The target is a DUF7674 domain-containing protein from Gammaproteobacteria.

Target sequence: MESIEKLKNSLISLFPSFAEELVEDEPGEFEYREELSLHHIWRCFSYTASKELVQAEVKVIKSLAELVNKSVAAGGVEENAVSTCFLEHASQIGVKKALKPHLSQLARQELR

Starting minibinder sequence: MSEVREEFKEILSHLGIDPESEVEELLKLFEEGNYEEIRDRFVEAIEKKFPEEELSEEEQKKKFKALALLSALRILYRKIQEEKQ

Predicted complex (target, then binder):
Amino acid sequence: MESIEKLKNSLISLFPSFAEELVEDEPGEFEYREELSLHHIWRCFSYTASKELVQAEVKVIKSLAELVNKSVAAGGVEENAVSTCFLEHASQIGVKKALKPHLSQLARQELR
Amino acid sequence: MSEVREEFKEILSHLGIDPESEVEELLKLFEEGNYEEIRDRFVEAIEKKFPEEELSEEEQKKKFKALALLSALRILYRKIQEEKQ
Repeated sequence: MESIEKLKNSLISLFPSFAEELVEDEPGEFEYREELSLHHIWRCFSYTASKELVQAEVKVIKSLAELVNKSVAAGGVEENAVSTCFLEHASQIGVKKALKPHLSQLARQELR
Repeated sequence: MSEVREEFKEILSHLGIDPESEVEELLKLFEEGNYEEIRDRFVEAIEKKFPEEELSEEEQKKKFKALALLSALRILYRKIQEEKQ
């Protein structure tokens, strides 16, 4: 739970509008399958990223990439969440090109 | 496998595809370990239903829900694969 709160706060710090997305997101029937989790955070963040990442300052993009790189390197649930809920949909949400140059080799292997 | 079947039905229904018409074929691919074909089919369907150009905010939210459902399927696939090893 500490890692969940830490991830949430880190993403809000980088992209303040994400705080509103977490509150206003309508999970519907989907949420009954998952508790509040790292996966939920990355799924919700994908929407914010789709709107804002390409236009963000390079410094912000690099900071996000560092967070992603650390999550992938940690493995386990942290890697699973960022990979399945963010990196594997990077093309579909329009962030792959902006993010790829700043990702580690390990993170790039999950990037689709 | 009942969990996987329900995931397929939910994604298909969200995309406006009759869940009963395709779920058995998707289950067969899943059992064969062919997640990549499953993903390719769903990504293609998502991109056809939600083309990249000029989506309204409501349409974009629906696209992201479809991607979230696909992520849930991937999470389940990884979990089942880990249990087999």

All structures here are computed, so every effect on binding is a prediction rather than a measurement.

## Step 1: position 7

With p.Glu7Leu, in helix 1, the binder is predicted to bind much more weakly than the starting design. Glu7 forms a salt bridge with target Arg33, which leucine cannot make, and the variant has no reliable modeled placement. The lost charge pair may be responsible.

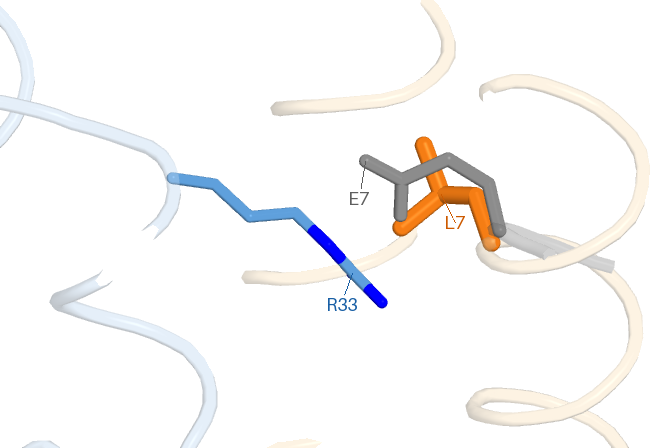
The p.Glu7Leu swap, overlaid on the earlier pose near target Arg33, with the old side chain gray, the new one orange and target residues blue. Here and below, any dashes link polar atoms that lie close in one sampled model; the text goes by what most predictions agree on, which may be fewer bonds.

## Step 2: position 22

The helix 2 swap p.Glu22Asn is expected to enhance affinity. It removes a negative charge, but neither side chain makes a lasting contact with the target, so the contacts do not explain the gain. This variant becomes the incumbent, the design on which further swaps are made.

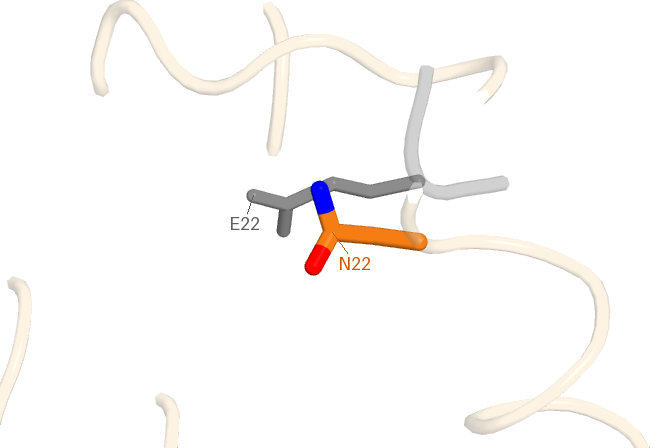
The p.Glu22Asn swap, with no target residue near enough to draw.

## Step 3: position 61

Predicted affinity decreases sharply with p.Lys61Glu, in helix 4. Lys61 only grazes target Tyr47, yet the variant cannot be placed with confidence. Target Glu21, Glu26 and Glu29 lie nearby and plausibly repel an added carboxylate.

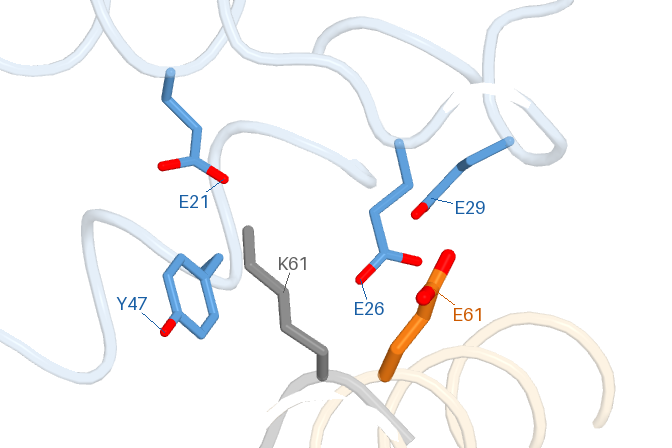
The p.Lys61Glu swap on the earlier pose, with target Glu21, Glu26, Glu29 and Tyr47.

## Step 4: position 64

Also in helix 4, p.Phe64Ile is expected to hurt binding greatly. Phe64 rests against target Ser46, Tyr47, Ser50 and Ile93; isoleucine keeps Tyr47 and Ile93 and reaches Phe30, but loses both serines. Binder Glu7 and Gln60 gain polar contacts with target Arg33 and Ser50, respectively, while binder Arg78 leaves target Asn80. A small branched chain probably covers this patch less well than a flat ring.

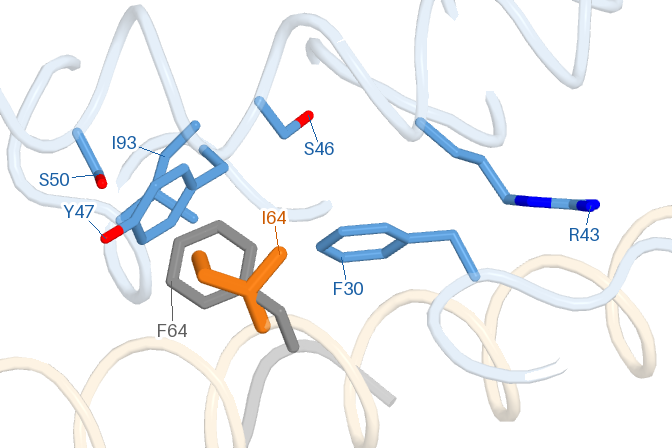
The p.Phe64Ile swap among target Phe30, Arg43, Ser46, Tyr47, Ser50 and Ile93.

## Step 5: position 78

The variant carrying p.Arg78His, late in helix 4, is predicted to bind far worse. Arg78 forms a salt bridge with target Glu79 and lies against Asn80, whereas histidine merely brushes target Asn80 and Thr84. Binder Arg74 and Ile75 also lose some packing, although binder Ser71 gains contact with target Arg43. Histidine is probably too short and too weakly charged to substitute.

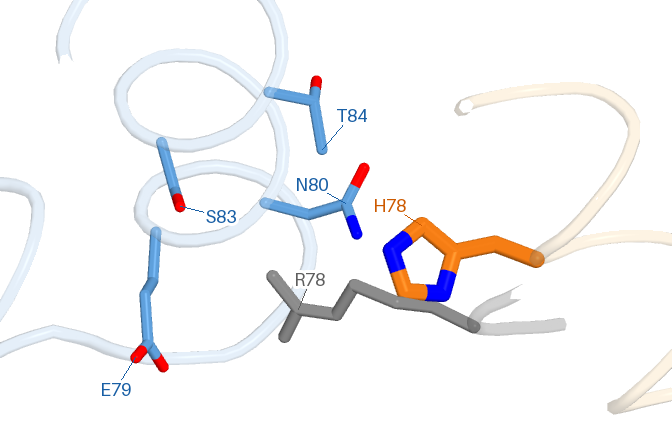
The p.Arg78His swap with target Glu79, Asn80, Ser83 and Thr84.

## Step 6: position 78

At the same site, p.Arg78Trp is expected to reduce affinity substantially. No dependable binding arrangement emerges. Tryptophan is large but neutral, which suggests that bulk cannot replace the charge pairing with target Glu79.

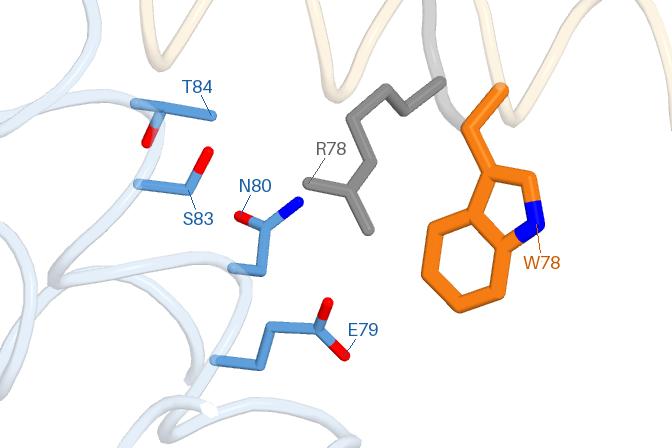
The p.Arg78Trp swap beside target Glu79, Asn80, Ser83 and Thr84.

## Step 7: position 43

With p.Val43Thr, in helix 3, predicted affinity decreases steeply. Val43 sits against target Gln92, and the variant's placement is uncertain. Threonine has nearly the same shape but trades a methyl for a hydroxyl, so this spot appears to need a nonpolar surface.

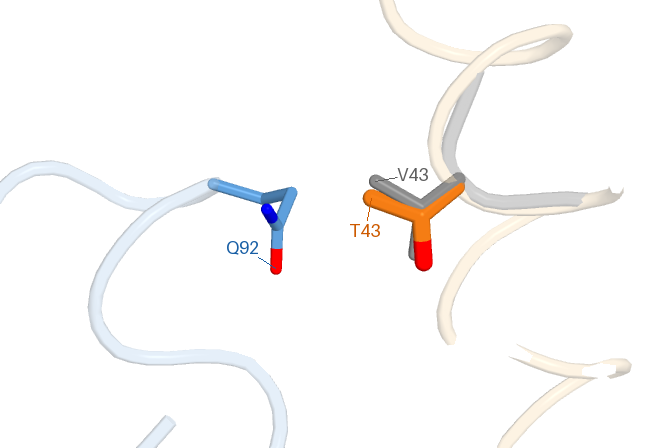
The p.Val43Thr swap on the earlier pose, next to target Gln92.

## Step 8: position 39

The helix 3 swap p.Arg39Leu is expected to hurt binding severely. Arg39 hydrogen-bonds to the target's Glu88 backbone and Gln92, and lies against target Arg112 despite their like charges. Leucine only skims Arg112, and the binder shifts: its Ser71 loses hydrogen bonds to the target's Thr84 backbone and His89, and its Arg78 leaves target Asn80. Arg39 therefore seems to help orient the whole binder.

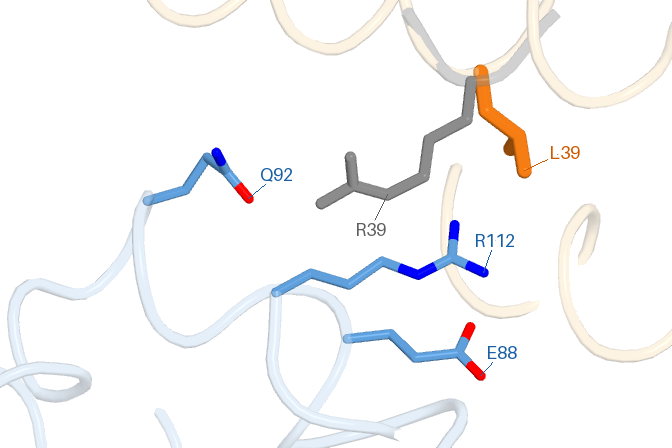
The p.Arg39Leu swap with target Glu88, Gln92 and Arg112.

## Step 9: position 61

After p.Lys61Leu in helix 4, the design is predicted to bind much more weakly. Lysine's faint contact with target Tyr47 hardly explains why the variant lacks a reliable placement. Removing a positive charge near the target's glutamates is a possible cause.

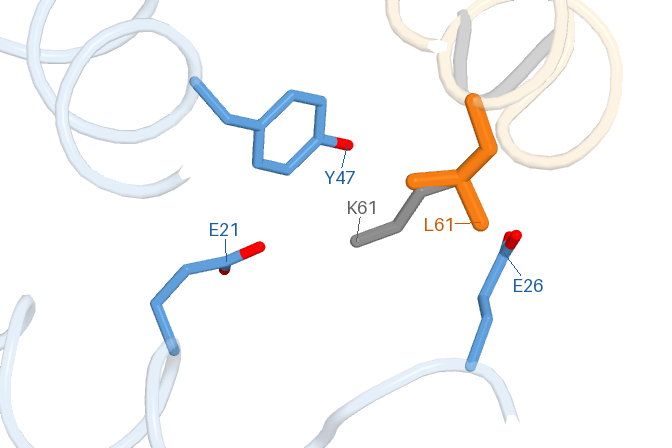
The p.Lys61Leu swap on the earlier pose, with target Glu21, Glu26 and Tyr47.

## Step 10: position 47

In helix 3, p.Glu47Asp is expected to reduce affinity greatly. Glu47 hydrogen-bonds to target Gln92, which aspartate, one methylene shorter, scarcely reaches. New salt bridges from binder Glu7 and Glu10 to target Arg33, and a hydrogen bond from Glu10 to target Tyr32, do not compensate. With charge unchanged, reach is the likely issue.

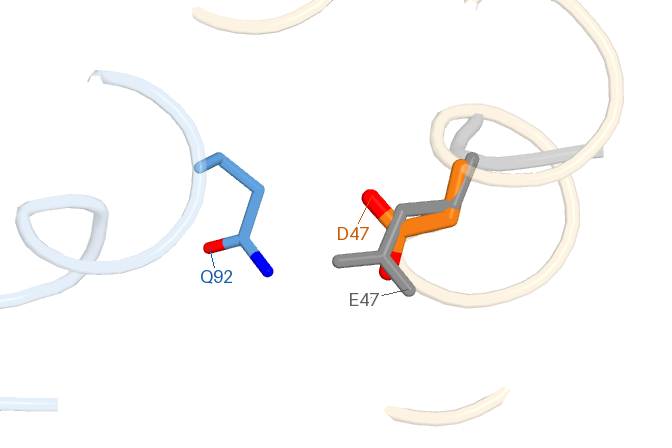
The p.Glu47Asp swap beside target Gln92.

## Step 11: position 68

The helix 4 variant p.Ala68Ser is predicted to bind far worse than the incumbent. Alanine lightly touches target Arg43, while serine settles against target Phe30, and binder Glu47 adds packing with target Gln92. These contacts do not account for the loss, though serine's lower helix propensity might contribute.

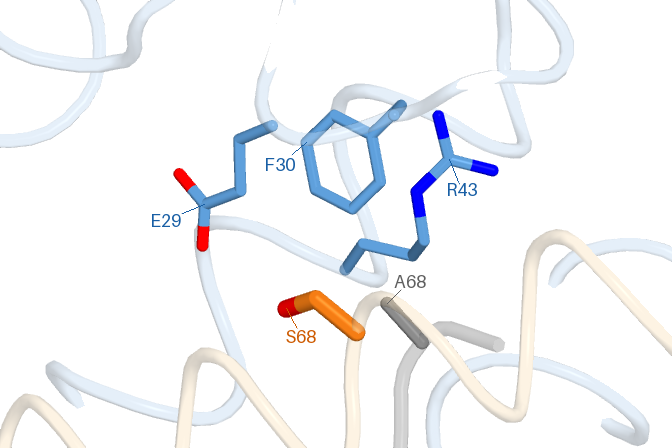
The p.Ala68Ser swap with target Glu29, Phe30 and Arg43.

## Step 12: position 39

Predicted affinity decreases greatly with p.Arg39Phe in helix 3. The modeled complex is too uncertain to assign new contacts. A phenyl ring cannot donate arginine's hydrogen bonds to target Glu88 and Gln92, which may explain the result.

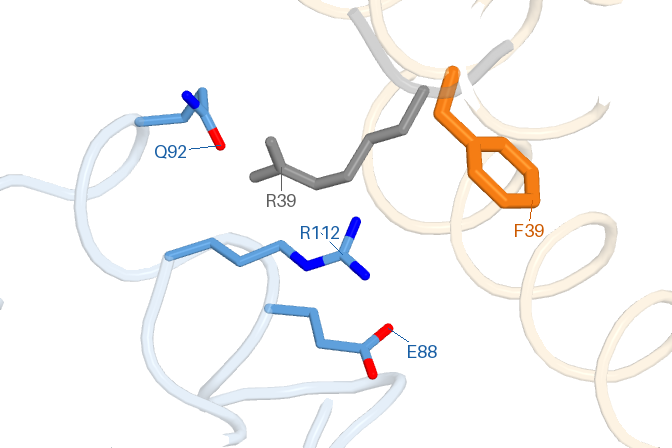
The p.Arg39Phe swap near target Glu88, Gln92 and Arg112.

## Step 13: position 39

At the same position, p.Arg39Lys is expected to hurt binding badly. The positive charge remains, yet no trustworthy placement results. The contacts with target Glu88, Gln92 and Arg112 probably depend on arginine's flat guanidinium group and its spread of hydrogen-bond donors.

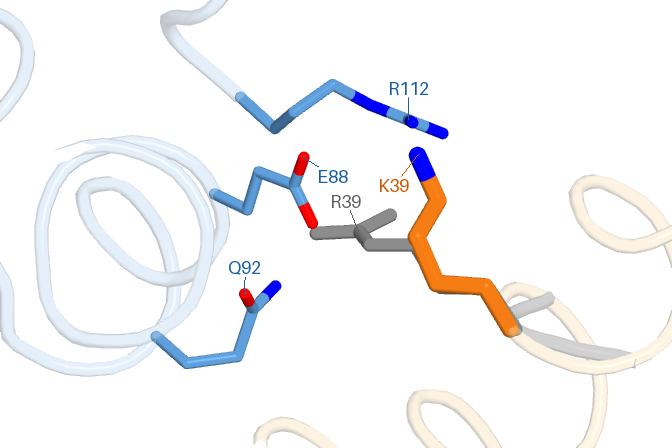
The p.Arg39Lys swap on the earlier pose, with target Glu88, Gln92 and Arg112.

## Step 14: position 75

With p.Ile75Leu, in helix 4, the binder is predicted to bind far more weakly. Ile75 nestles against target His39 and Thr84, while the variant has no well-defined fit. The two side chains are isomers, so the position of the branch seems to matter.

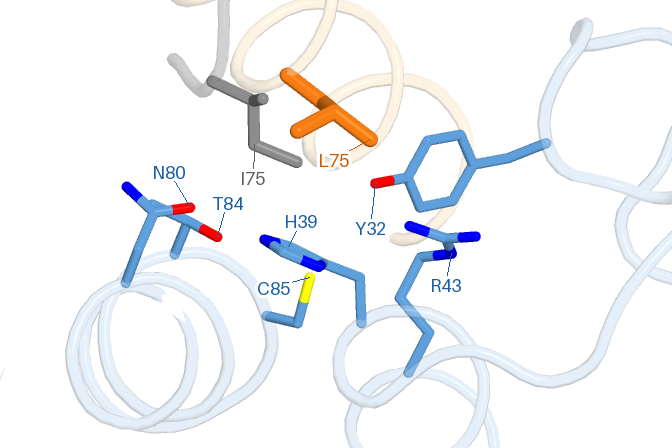
The p.Ile75Leu swap among target Tyr32, His39, Arg43, Asn80, Thr84 and Cys85.

## Step 15: position 63

The helix 4 swap p.Lys63Gly is expected to reduce affinity sharply. Lys63 hydrogen-bonds to the backbone of target Gln92, and the variant cannot be positioned reliably. Glycine removes the side chain and may also loosen the helix; this step cannot separate the two effects.

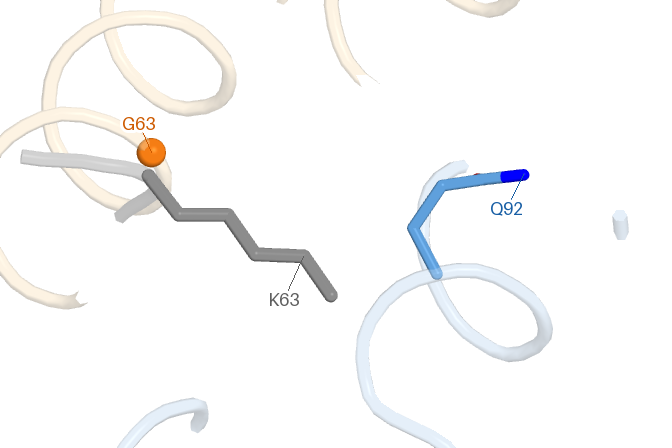
The p.Lys63Gly swap on the earlier pose, beside target Gln92.

## Step 16: position 36

Carrying p.Glu36Arg in helix 3, the design is predicted to bind much worse. Glu36 forms a salt bridge with target Arg112, and the variant's binding mode is unresolved. Reversing the charge likely turns attraction into repulsion where binder Arg39 and Arg74 already crowd that arginine.

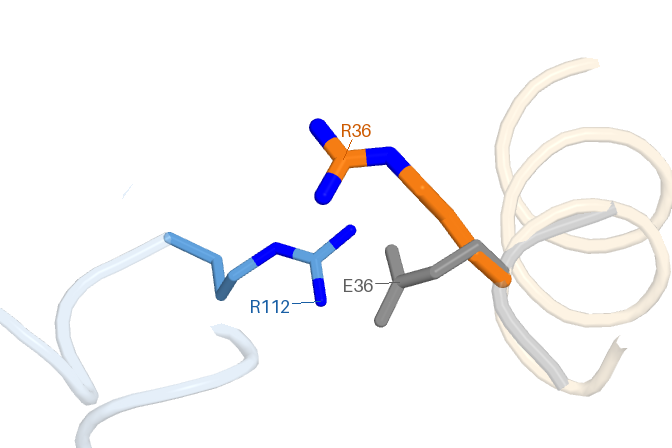
The p.Glu36Arg swap on the earlier pose, next to target Arg112.

## Step 17: position 64

With p.Phe64Tyr in helix 4, predicted affinity decreases substantially. No convincing complex is modeled. The target patch of Ser46, Tyr47, Ser50 and Ile93 that holds phenylalanine may lack room, or a suitably placed partner, for the added hydroxyl.

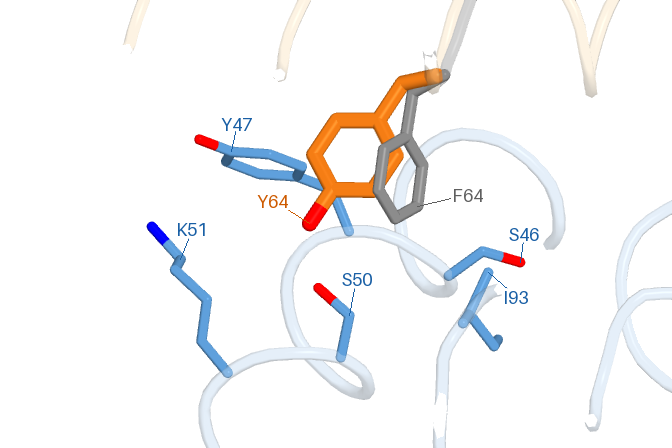
The p.Phe64Tyr swap on the earlier pose, with target Ser46, Tyr47, Ser50, Lys51 and Ile93.

## Step 18: position 70

Midway along helix 4, p.Leu70Phe is expected to hurt binding greatly. Leu70 leans on target His89, whereas the variant's contacts cannot be assigned with confidence. The larger, rigid ring may crowd this part of the interface.

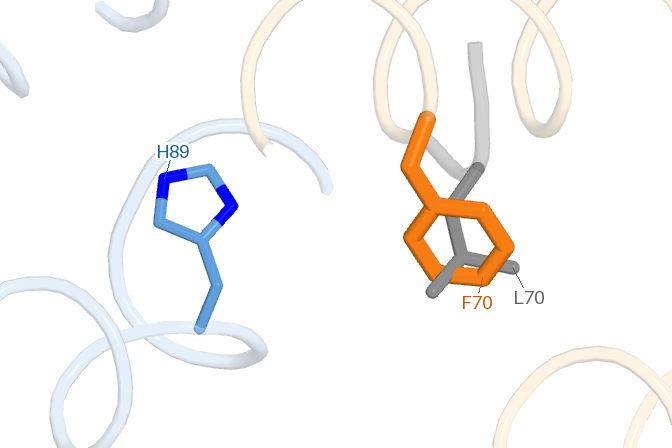
The p.Leu70Phe swap beside target His89.

## Step 19: position 61

With p.Lys61Arg, in helix 4, the binder is predicted to bind more tightly. Where lysine only grazes target Tyr47, arginine packs against it and forms a salt bridge with target Glu21. Binder Glu57 also gains a hydrogen bond to target Tyr47 and a salt bridge with target Lys51. Arginine's longer reach and broad charged end probably let it engage both ring and acid. The swap is kept.

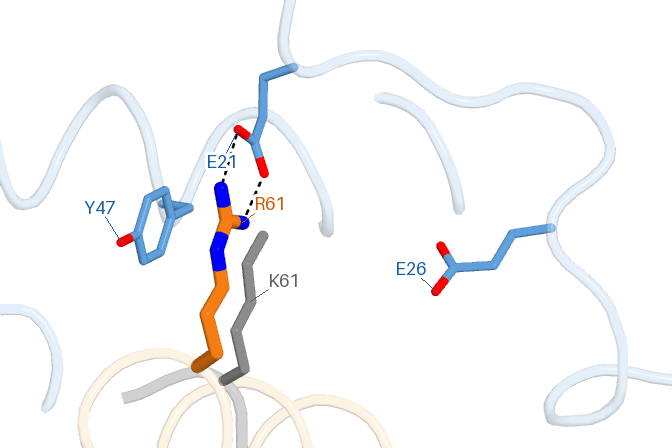
The p.Lys61Arg swap with target Glu21, Glu26 and Tyr47.

## Final design

The best design combines p.Glu22Asn and p.Lys61Arg. It is predicted to bind far better than the starting design, with a confidently modeled interface.

Final sequence: MSEVREEFKEILSHLGIDPESNVEELLKLFEEGNYEEIRDRFVEAIEKKFPEEELSEEEQRKKFKALALLSALRILYRKIQEEKQ

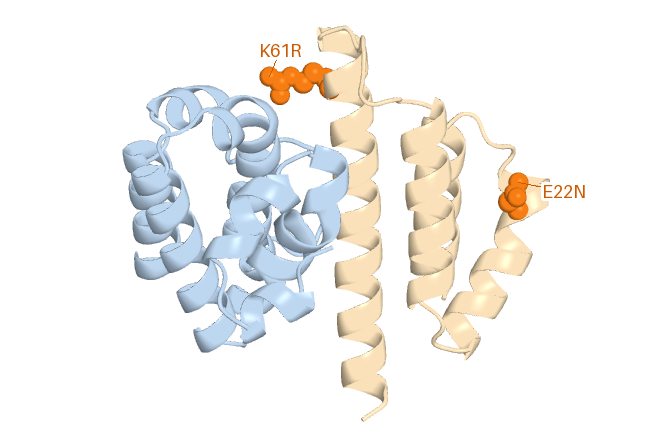
The final complex, with the target pale blue, the binder pale orange and side chains that differ from the start as orange spheres.

## What the target wants

The predictions favor an interface carried by binder helices 3 and 4. Its nonpolar positions prefer particular shapes: Phe64 against target Tyr47 and Ile93, Ile75 against target His39 and Thr84, Leu70 against target His89, and Val43 against target Gln92. Binder Leu67, Ser71 and Arg74 also contact this surface, but no swap tests them.

The favored polar side chains are long. Binder Arg39, Glu47 and Lys63 all hydrogen-bond to target Gln92, while binder Glu36, Arg61 and Arg78 pair with target Arg112, Glu21 and Glu79, respectively. Binder Asn22 is favored for no evident contact reason, and binder Glu7 is preferred to leucine even though its salt bridge is absent from the final model.

The predictions argue against reversing or removing these charges, shortening hydrogen-bonding side chains, adding hydroxyls at binder positions 43, 64 or 68, and altering the bulk or branching of the packed residues.